Refining a minibinder against an FAD-binding domain

The target was an FAD-binding FR-type domain-containing protein from Candidatus Levybacteria.

Target sequence: MRLVLIDKKSEQRNISTFIFKPEKKIKWTSGQYLIYSLPHQKNDLRGKQRFFTISSAPHQNYPSITTRIEKKPSSFKTALNKLKVGEEIFVKGPDGDFILDKKSKINIFIAGGIGITPFIAILRDLVFKKMKNEVLLLYANKNNNILFKKELDKISKKNKNIQIKYFIGSAKIDKNVLKRVIKKNIDIFISGPDPMVAKMEETVKKLGVKEENIKLDYFSGYKNI

Starting binder: MVHEKKIFNKLAKAIYKYKQNGKKPTPEFIEEIEKIKKEMLEAGGTEEEFLELLLMAVNGYNQ

Predicted structure:
């Protein structure tokens, strides 16, 4: 399926949101991804396609990518960043099971850096639908440049069922933090760099969370938050 | 139907453990990779598609 780039927003230094108009209406569930390929990209069999979380909620109508474009980006991100308004990209999906279960009473979202993208989509959707699922977001960042902070703070202020705790620099999401928030009938969602996802999964399992109640989203290629 | 990112997340987890274990291709690691491959093939994926996902996990070419 073709998408046309209609807008590009700078969210922070080296973080941009790309907004696409699909040629046919796409129905997705918040937390899902699309598989992107560029029409003129000639690569070997390694890494021609990329998964990107749909950072927009379904009611916003246009799927978006929010990603970090480093000083020395990959060939794919270089091509994505050169894409002009009116130019095309190709997608497969939507797909993915990193989605909110309606039966879940308490949801713990653990985000590291750019791993916030599925969670901002889910939270935008919850707020729009006026859903009362309980959410605690534990959001780790390297420094005070917290992606989506203003929007997240507004969401939490207006919605008593959504609480957010920020962990910055040396302040870590550790066993003691997690022990205080783990309760019966919880689902845990973990999204971020591979080291963070692996560490958080290990920790919550040691605290007695069953594997069936843990959802993971690996943002490979990021060394740290 | 193949859920490519589900397969990718399993590969990313296995590859992370492999790298932490000094990049030793133990029998347990090989069995885990073959199990993930079998899951993908049974869902209708190809060996070429599986190799692409494996290389993405090894090289970190996700998002």
């Amino acid at each position: 399926m073709r998408l046309v780039l209609i807008d590009k927003k700078s969210e922070q230094r080296n973080i941009s949101t790309f907004i696409f108009k699909p040629e046919k209406k796409i129905k997705w569930t918040s937390g899902q991804y699309l598989i992107y390929s560029l029409p003129h990209q000639k690569n070997d069999l390694r890494g021609k396609q990329r998964f990107f979380t749909i950072s927009s909620a379904p009611h916003q109508n246009y799927p978006s990518i929010t990603t970090r474009i480093e000083k020395k980006p990959s060939s794919f991100k270089t091509a994505l960043n050169k894409l002009k308004v009116g130019e095309e990209i190709f997608v497969k999906g939507p797909d993915g099971d990193f989605i909110l279960d309606k039966k879940s009473k308490i949801n713990i979202f653990i985000a590291g850096g750019i791993g916030i993208t599925p969670f901002i989509a889910i939270l935008r959707d919850l707020v729009f639908k006026k859903m009362k699922n309980e959410v605690l977001l534990l959001y780790a960042n390297k420094n005070n440049n917290i992606l989506f902070k203003k929007e997240l703070d507004k969401i939490s202020k207006k919605n008593k069922n959504i609480q957010i705790k920020y962990f910055i620099g040396s302040a870590k999401i550790d066993k003691n933090v997690l022990k205080r928030v783990i309760k019966k009938n919880i689902d845990i969602f973990i999204s971020g760099p591979d080291p963070m996802v692996a560490k958080m999964e290990e920790t919550v399992k040691k605290l007695g969370v069953k594997e069936e109640n843990i959802k993971l989203d690996y943002f490979s290629g990021y060394k740290n938050i | 139907m193949v859920h490519e990112k589900k397969i990718f997340n399993k590969l990313a987890k296995a590859i992370y453990k492999y790298k932490q274990n000094g990049k030793k291709p133990t029998p347990e690691f090989i069995e885990e990779i073959e199990k993930i491959k079998k899951e993908m093939l049974e869902a209708g994926g190809t060996e070429e598609e599986f190799l692409e996902l494996l290389l993405m996990a090894v090289n970190g070419y996700n998002q």

All structures here were modeled, so every effect on binding is a prediction, not a measurement.

The first variant carried K5L. In the binder's first helix, K5 packed against target Y33 and F51 and formed a salt bridge with target D217. The edit was predicted to hinder binding, and the starting design was kept. Leucine preserved the aromatic contacts and a backbone hydrogen bond to Y33 but lost the salt bridge, suggesting that the positive charge mattered.

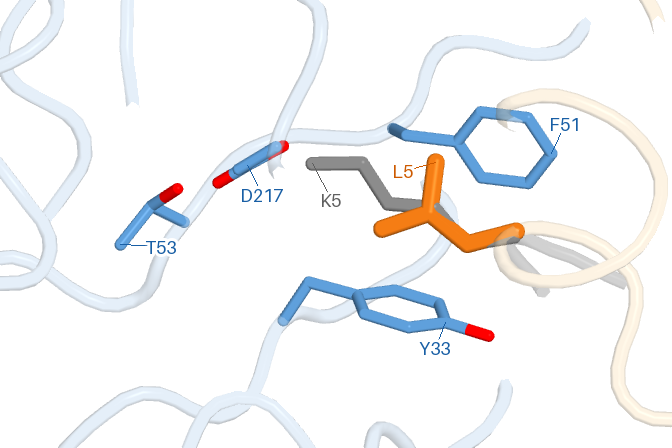
K5L beside target Y33, F51 and D217, with the old side chain gray, the new one orange and target residues blue. Here and below, any dashes link polar atoms that lie close in one sampled model; the text follows the consensus of the predictions, so the two can differ.

The next variant combined H3D, E52Q and N62E. Loop residue H3 hydrogen-bonded to target D95, E52 in the third helix grazed target K48 and Q49, and N62 in the tail contacted target Y218 and S220. The model expected binding to rise, and this became the best design so far. D3 hydrogen-bonded to target Y33 despite the nearby acids D95 and D97, E62 formed a salt bridge with target K77, and Q52 made little contact. The new polar pairings may have helped, but no edit was isolated.

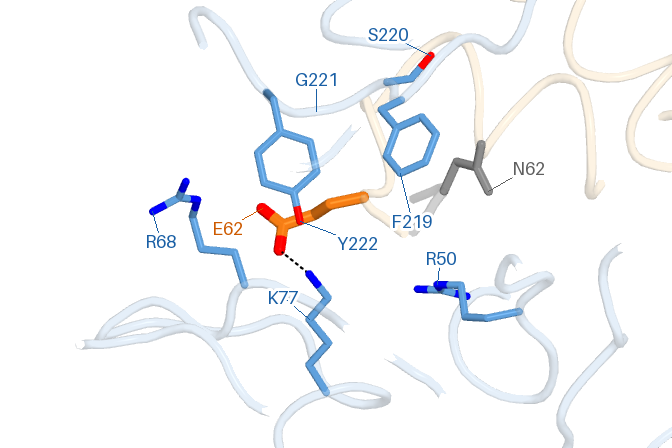
N62E with target K77, S220 and Y222.

Q52E, Y61I and E62D were then tried together. Q52 grazed target R46, Y61 rested on target R50, and E62 contacted target K77 and Y222. Predicted binding remained comparable, and the edits were not kept. I61 packed against target R46 and R50, while D62 formed salt bridges with both arginines. The tail seemed to exchange one workable arrangement for another.

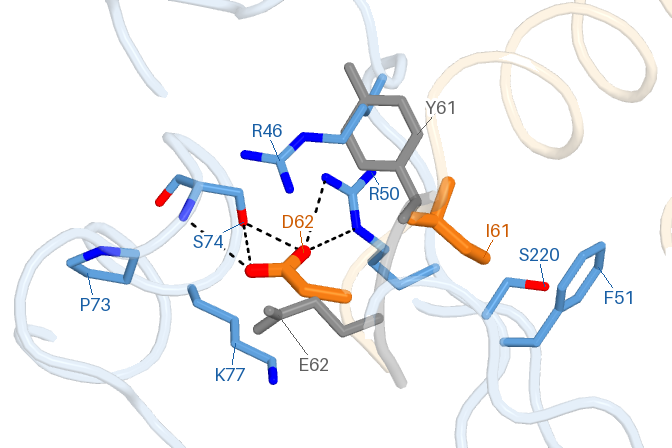
E62D and Y61I with target R46, R50, S74 and K77.

E62V replaced the glutamate that paired with target K77. Given this edit, the binder was expected to bind no differently, so E62 stayed. Valine packed against target K77 and S220 through Y222, with a backbone hydrogen bond to S220. The salt bridge was apparently replaceable.

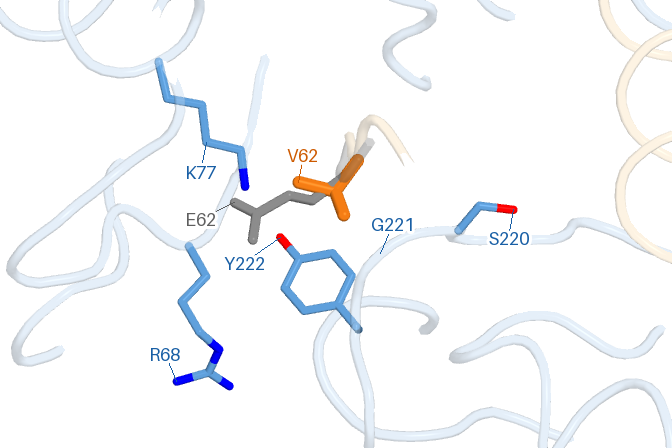
E62V with target K77, S220, G221 and Y222.

Another variant combined E4M, K17Y and Y61F. E4 touched target I35 and formed a salt bridge with target K92, K17 had no steady partner, and Y61 lay against target R50. The predicted verdict was an improved binder, and all three edits were carried forward. M4 packed on target I35 and F51, Y17 reached target A198 and hydrogen-bonded to E202, and F61 added contact with target F51. Broader nonpolar packing plausibly explained the shared gain.

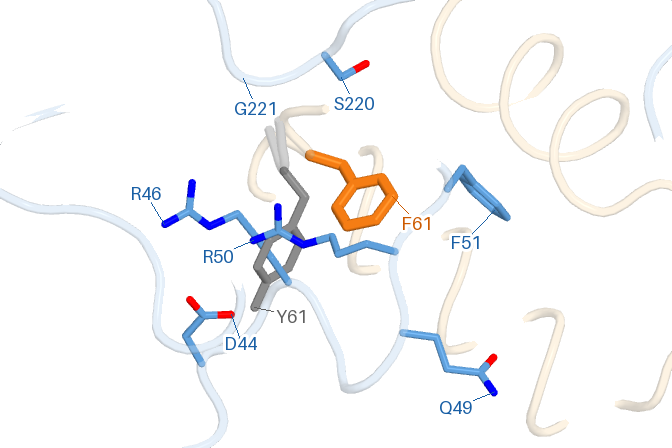
Y61F with target R50, F51, S220 and G221.

M4W, K5V and Y16M all altered the first helix. M4 touched target I35 and F51, K5 paired with target D217, and Y16 covered target D194, P195 and A198. The variant was predicted to bind far more loosely than the best design so far and was discarded. The model could not place it reliably, leaving no contacts to interpret. Losing K5 probably contributed, though the other edits may have too.

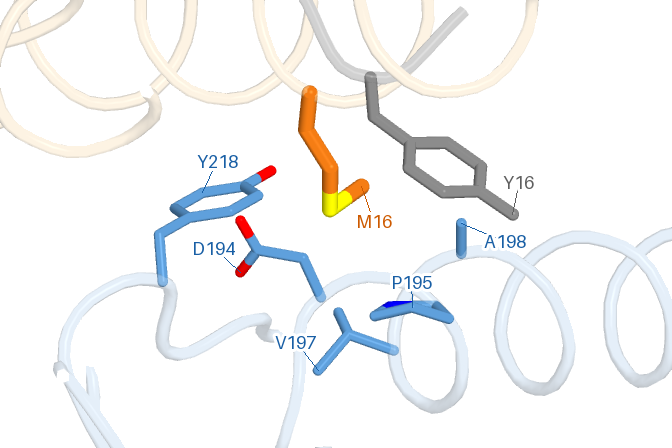
Y16M with target D194, P195 and A198.

V2I enlarged a loop residue that only brushed target D95. The edit was predicted to be binding-neutral and was not kept. Isoleucine remained just as peripheral, presumably leaving its extra carbon little to pack against.

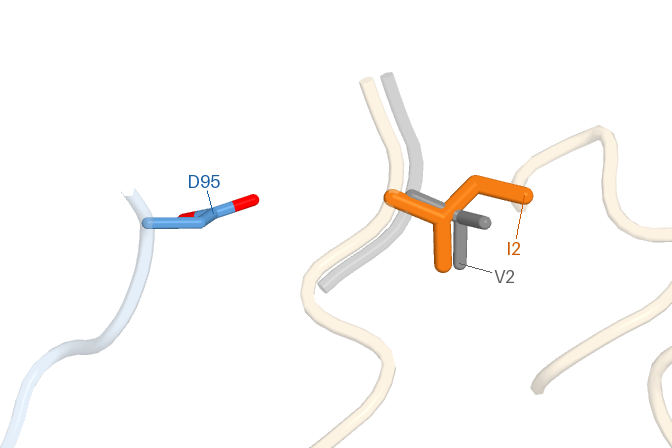
V2I beside target D95.

K6H changed a first-helix residue in marginal contact with target D97. The model expected binding to hold, and K6 stayed. Histidine also scarcely reached D97, suggesting that this lysine, unlike its neighbor, contributed little through its charge.

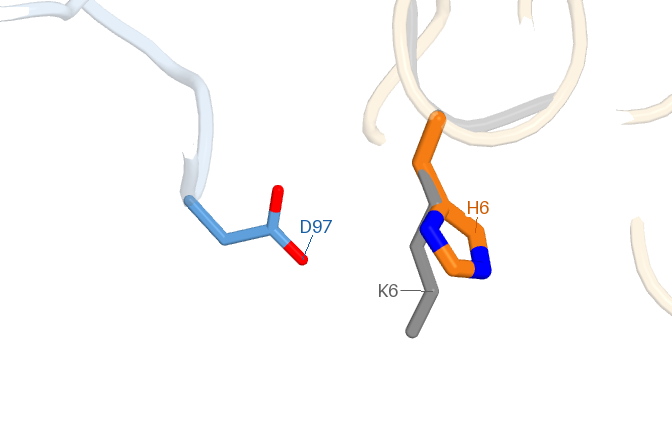
K6H beside target D97.

K5E reversed the charge of the residue lying against target Y33, F51 and D217. Predicted binding deteriorated sharply, and the edit was rejected. No reliable bound arrangement emerged. Leucine had merely removed the attraction to D217, whereas glutamate would probably be repelled by it.

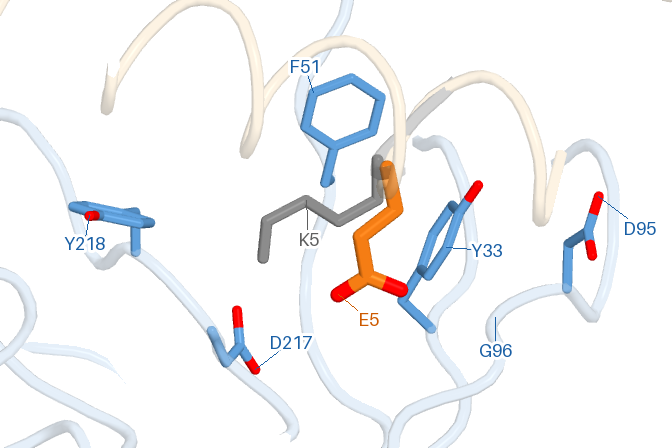
K5E laid onto the earlier design's pose, with target Y33, F51, D95 and D217.

N59Y altered a third-helix residue that grazed target L45 and R46. With this edit, the binder was predicted to bind better, and it became the best design so far. The tyrosine itself only skimmed target R46 and G221, but binder L55 now packed on target L45, and the tail's contacts shifted. The benefit may have been indirect, as the new ring's contacts did not explain it.

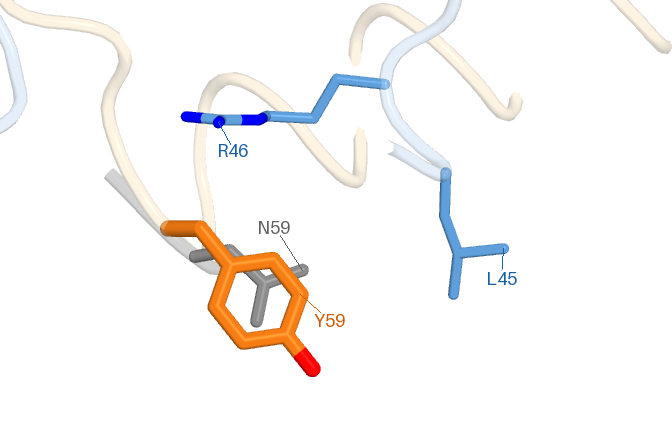
N59Y with target L45 and R46.

K6Y, Y16V and E62D came next. K6 brushed target D97, Y16 covered target D194, P195 and A198, and E62 lay against target G221 and Y222. The predicted verdict was an impaired binder, and the edits were dropped. Y6 stayed peripheral, V16 lost P195, and D62 formed salt bridges with target R50 and K77. Binder K5 and F8 also lost their packing on target F51. Since D62 had been tolerated in another combination, poorer packing along the first helix was a plausible cause.

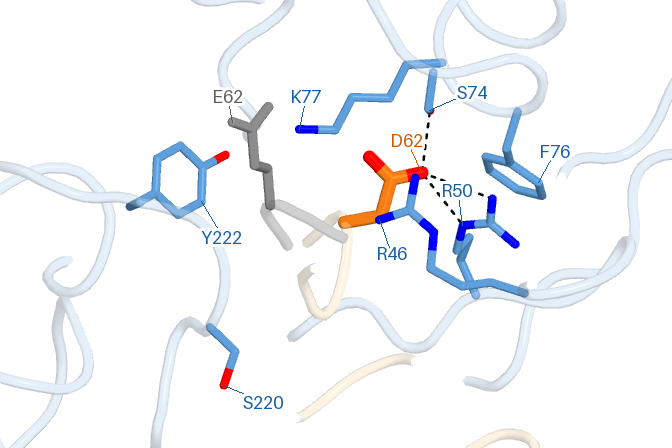
E62D with target R46, R50, S74 and K77.

D3E lengthened the side chain that hydrogen-bonded to target Y33 and touched D95. Predicted binding was on par with the best design so far, so D3 stayed. Glutamate kept the hydrogen bond and added packing on target Y33 and G96, while binder M56 lost contact with target F51. Either acid seemed to serve.

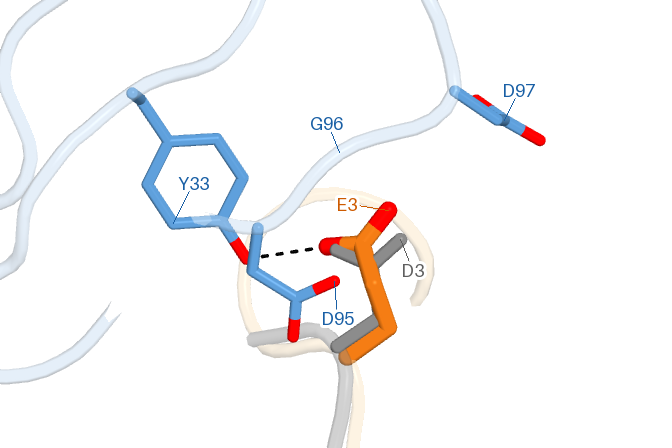
D3E with target Y33, D95, G96 and D97.

V2I, K6L and L53F changed residues that lightly touched target D95, D97 and F51, respectively. Together they were predicted to hinder binding severely and were discarded. I2 and L6 made little or no contact. F53 packed on target F51, but binder M4 lost its hold on target Y33 and I35. The larger ring may have displaced the first helix, although K6L could not be ruled out.

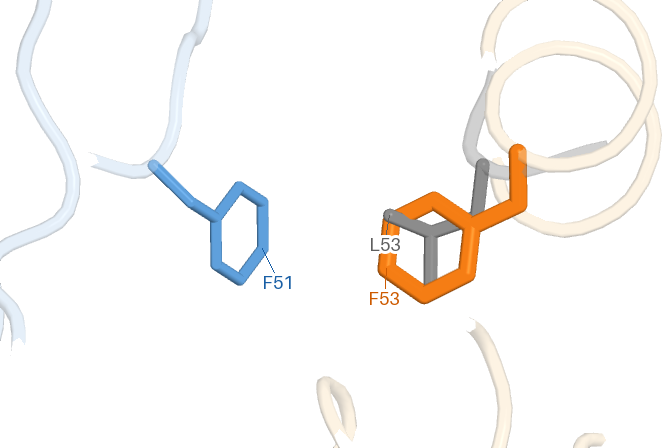
L53F beside target F51.

F8V, N9F and A12R reshaped the middle of the first helix. All three original residues packed on target Y218. F8 also touched target F51 and S220, and N9 hydrogen-bonded to the target backbone at L216 and Y218. The model expected binding to fall steeply, and the edits were rejected. V8 retained only F51, F9 packed without the hydrogen bonds, and R12 traded Y218 for a salt bridge with target D194. The close fit around Y218 had probably been disrupted.

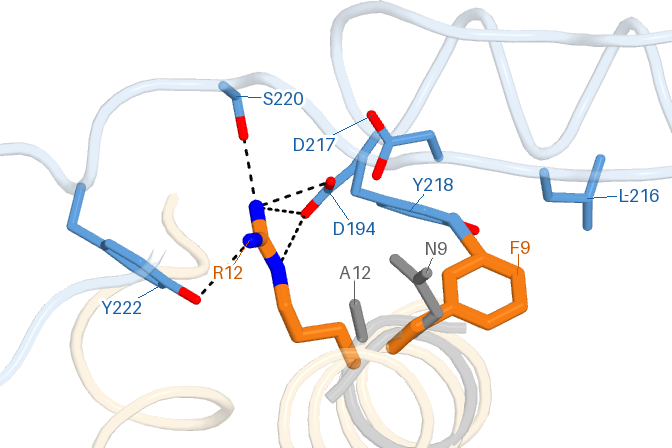
N9F and A12R with target D194, L216 and Y218.

Another variant combined D3P, K6L and F8V. D3 hydrogen-bonded to target Y33, K6 brushed target D97, and F8 spanned target F51, Y218 and S220. Predicted binding deteriorated greatly, and the edits were not kept. Proline lost the hydrogen bond, L6 had no steady partner, and V8 again reached only F51. Both variants containing F8V fared badly, consistent with a need for the large ring, though that edit was never tested alone.

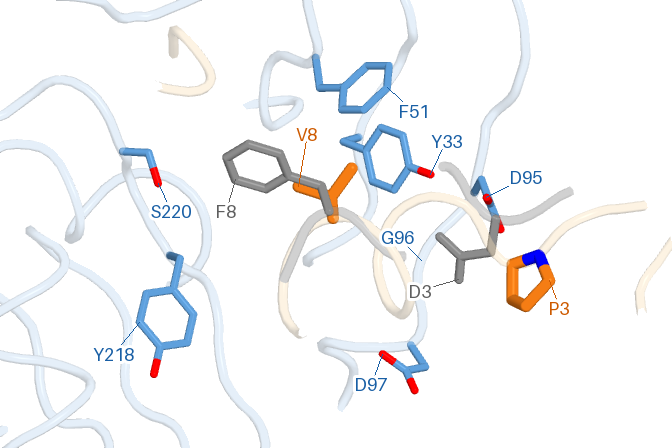
D3P and F8V with target Y33, F51, Y218 and S220.

The best design overall carried H3D, E4M, K17Y, E52Q, N59Y, Y61F and N62E. It had a confidently modeled interface and was predicted to bind far better than the starting binder.

Final binder: MVDMKKIFNKLAKAIYYYKQNGKKPTPEFIEEIEKIKKEMLEAGGTEEEFLQLLLMAVYGFEQ

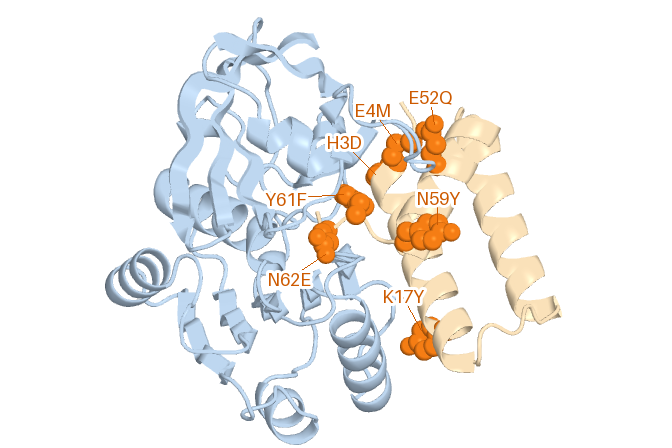
The final complex, with the target pale blue, the binder pale orange and side chains that differ from the start as orange spheres.

The predictions favored a closely fitted first helix, most clearly with a positive charge at binder position 5 facing target D217. Evidence from combined edits supported an acid at 3 to hydrogen-bond with target Y33, methionine at 4 against I35, and an aromatic ring at 8 spanning F51 and Y218. It also supported asparagine at 9 for the target backbone, a small residue at 12 beside Y218, and tyrosines at 16 and 17 along the target helix from D194 to E202. At the binder's other end, tyrosine was favored at 59 and phenylalanine at 61 fitted against target R50 and F51. Position 62 accepted glutamate or valine, and the unedited Q63 hydrogen-bonded to target T53. The predictions argued against removing or reversing the charge at 5 and, less certainly, against shrinking 8 or 16, enlarging 9, 12 or 53, or placing proline at 3.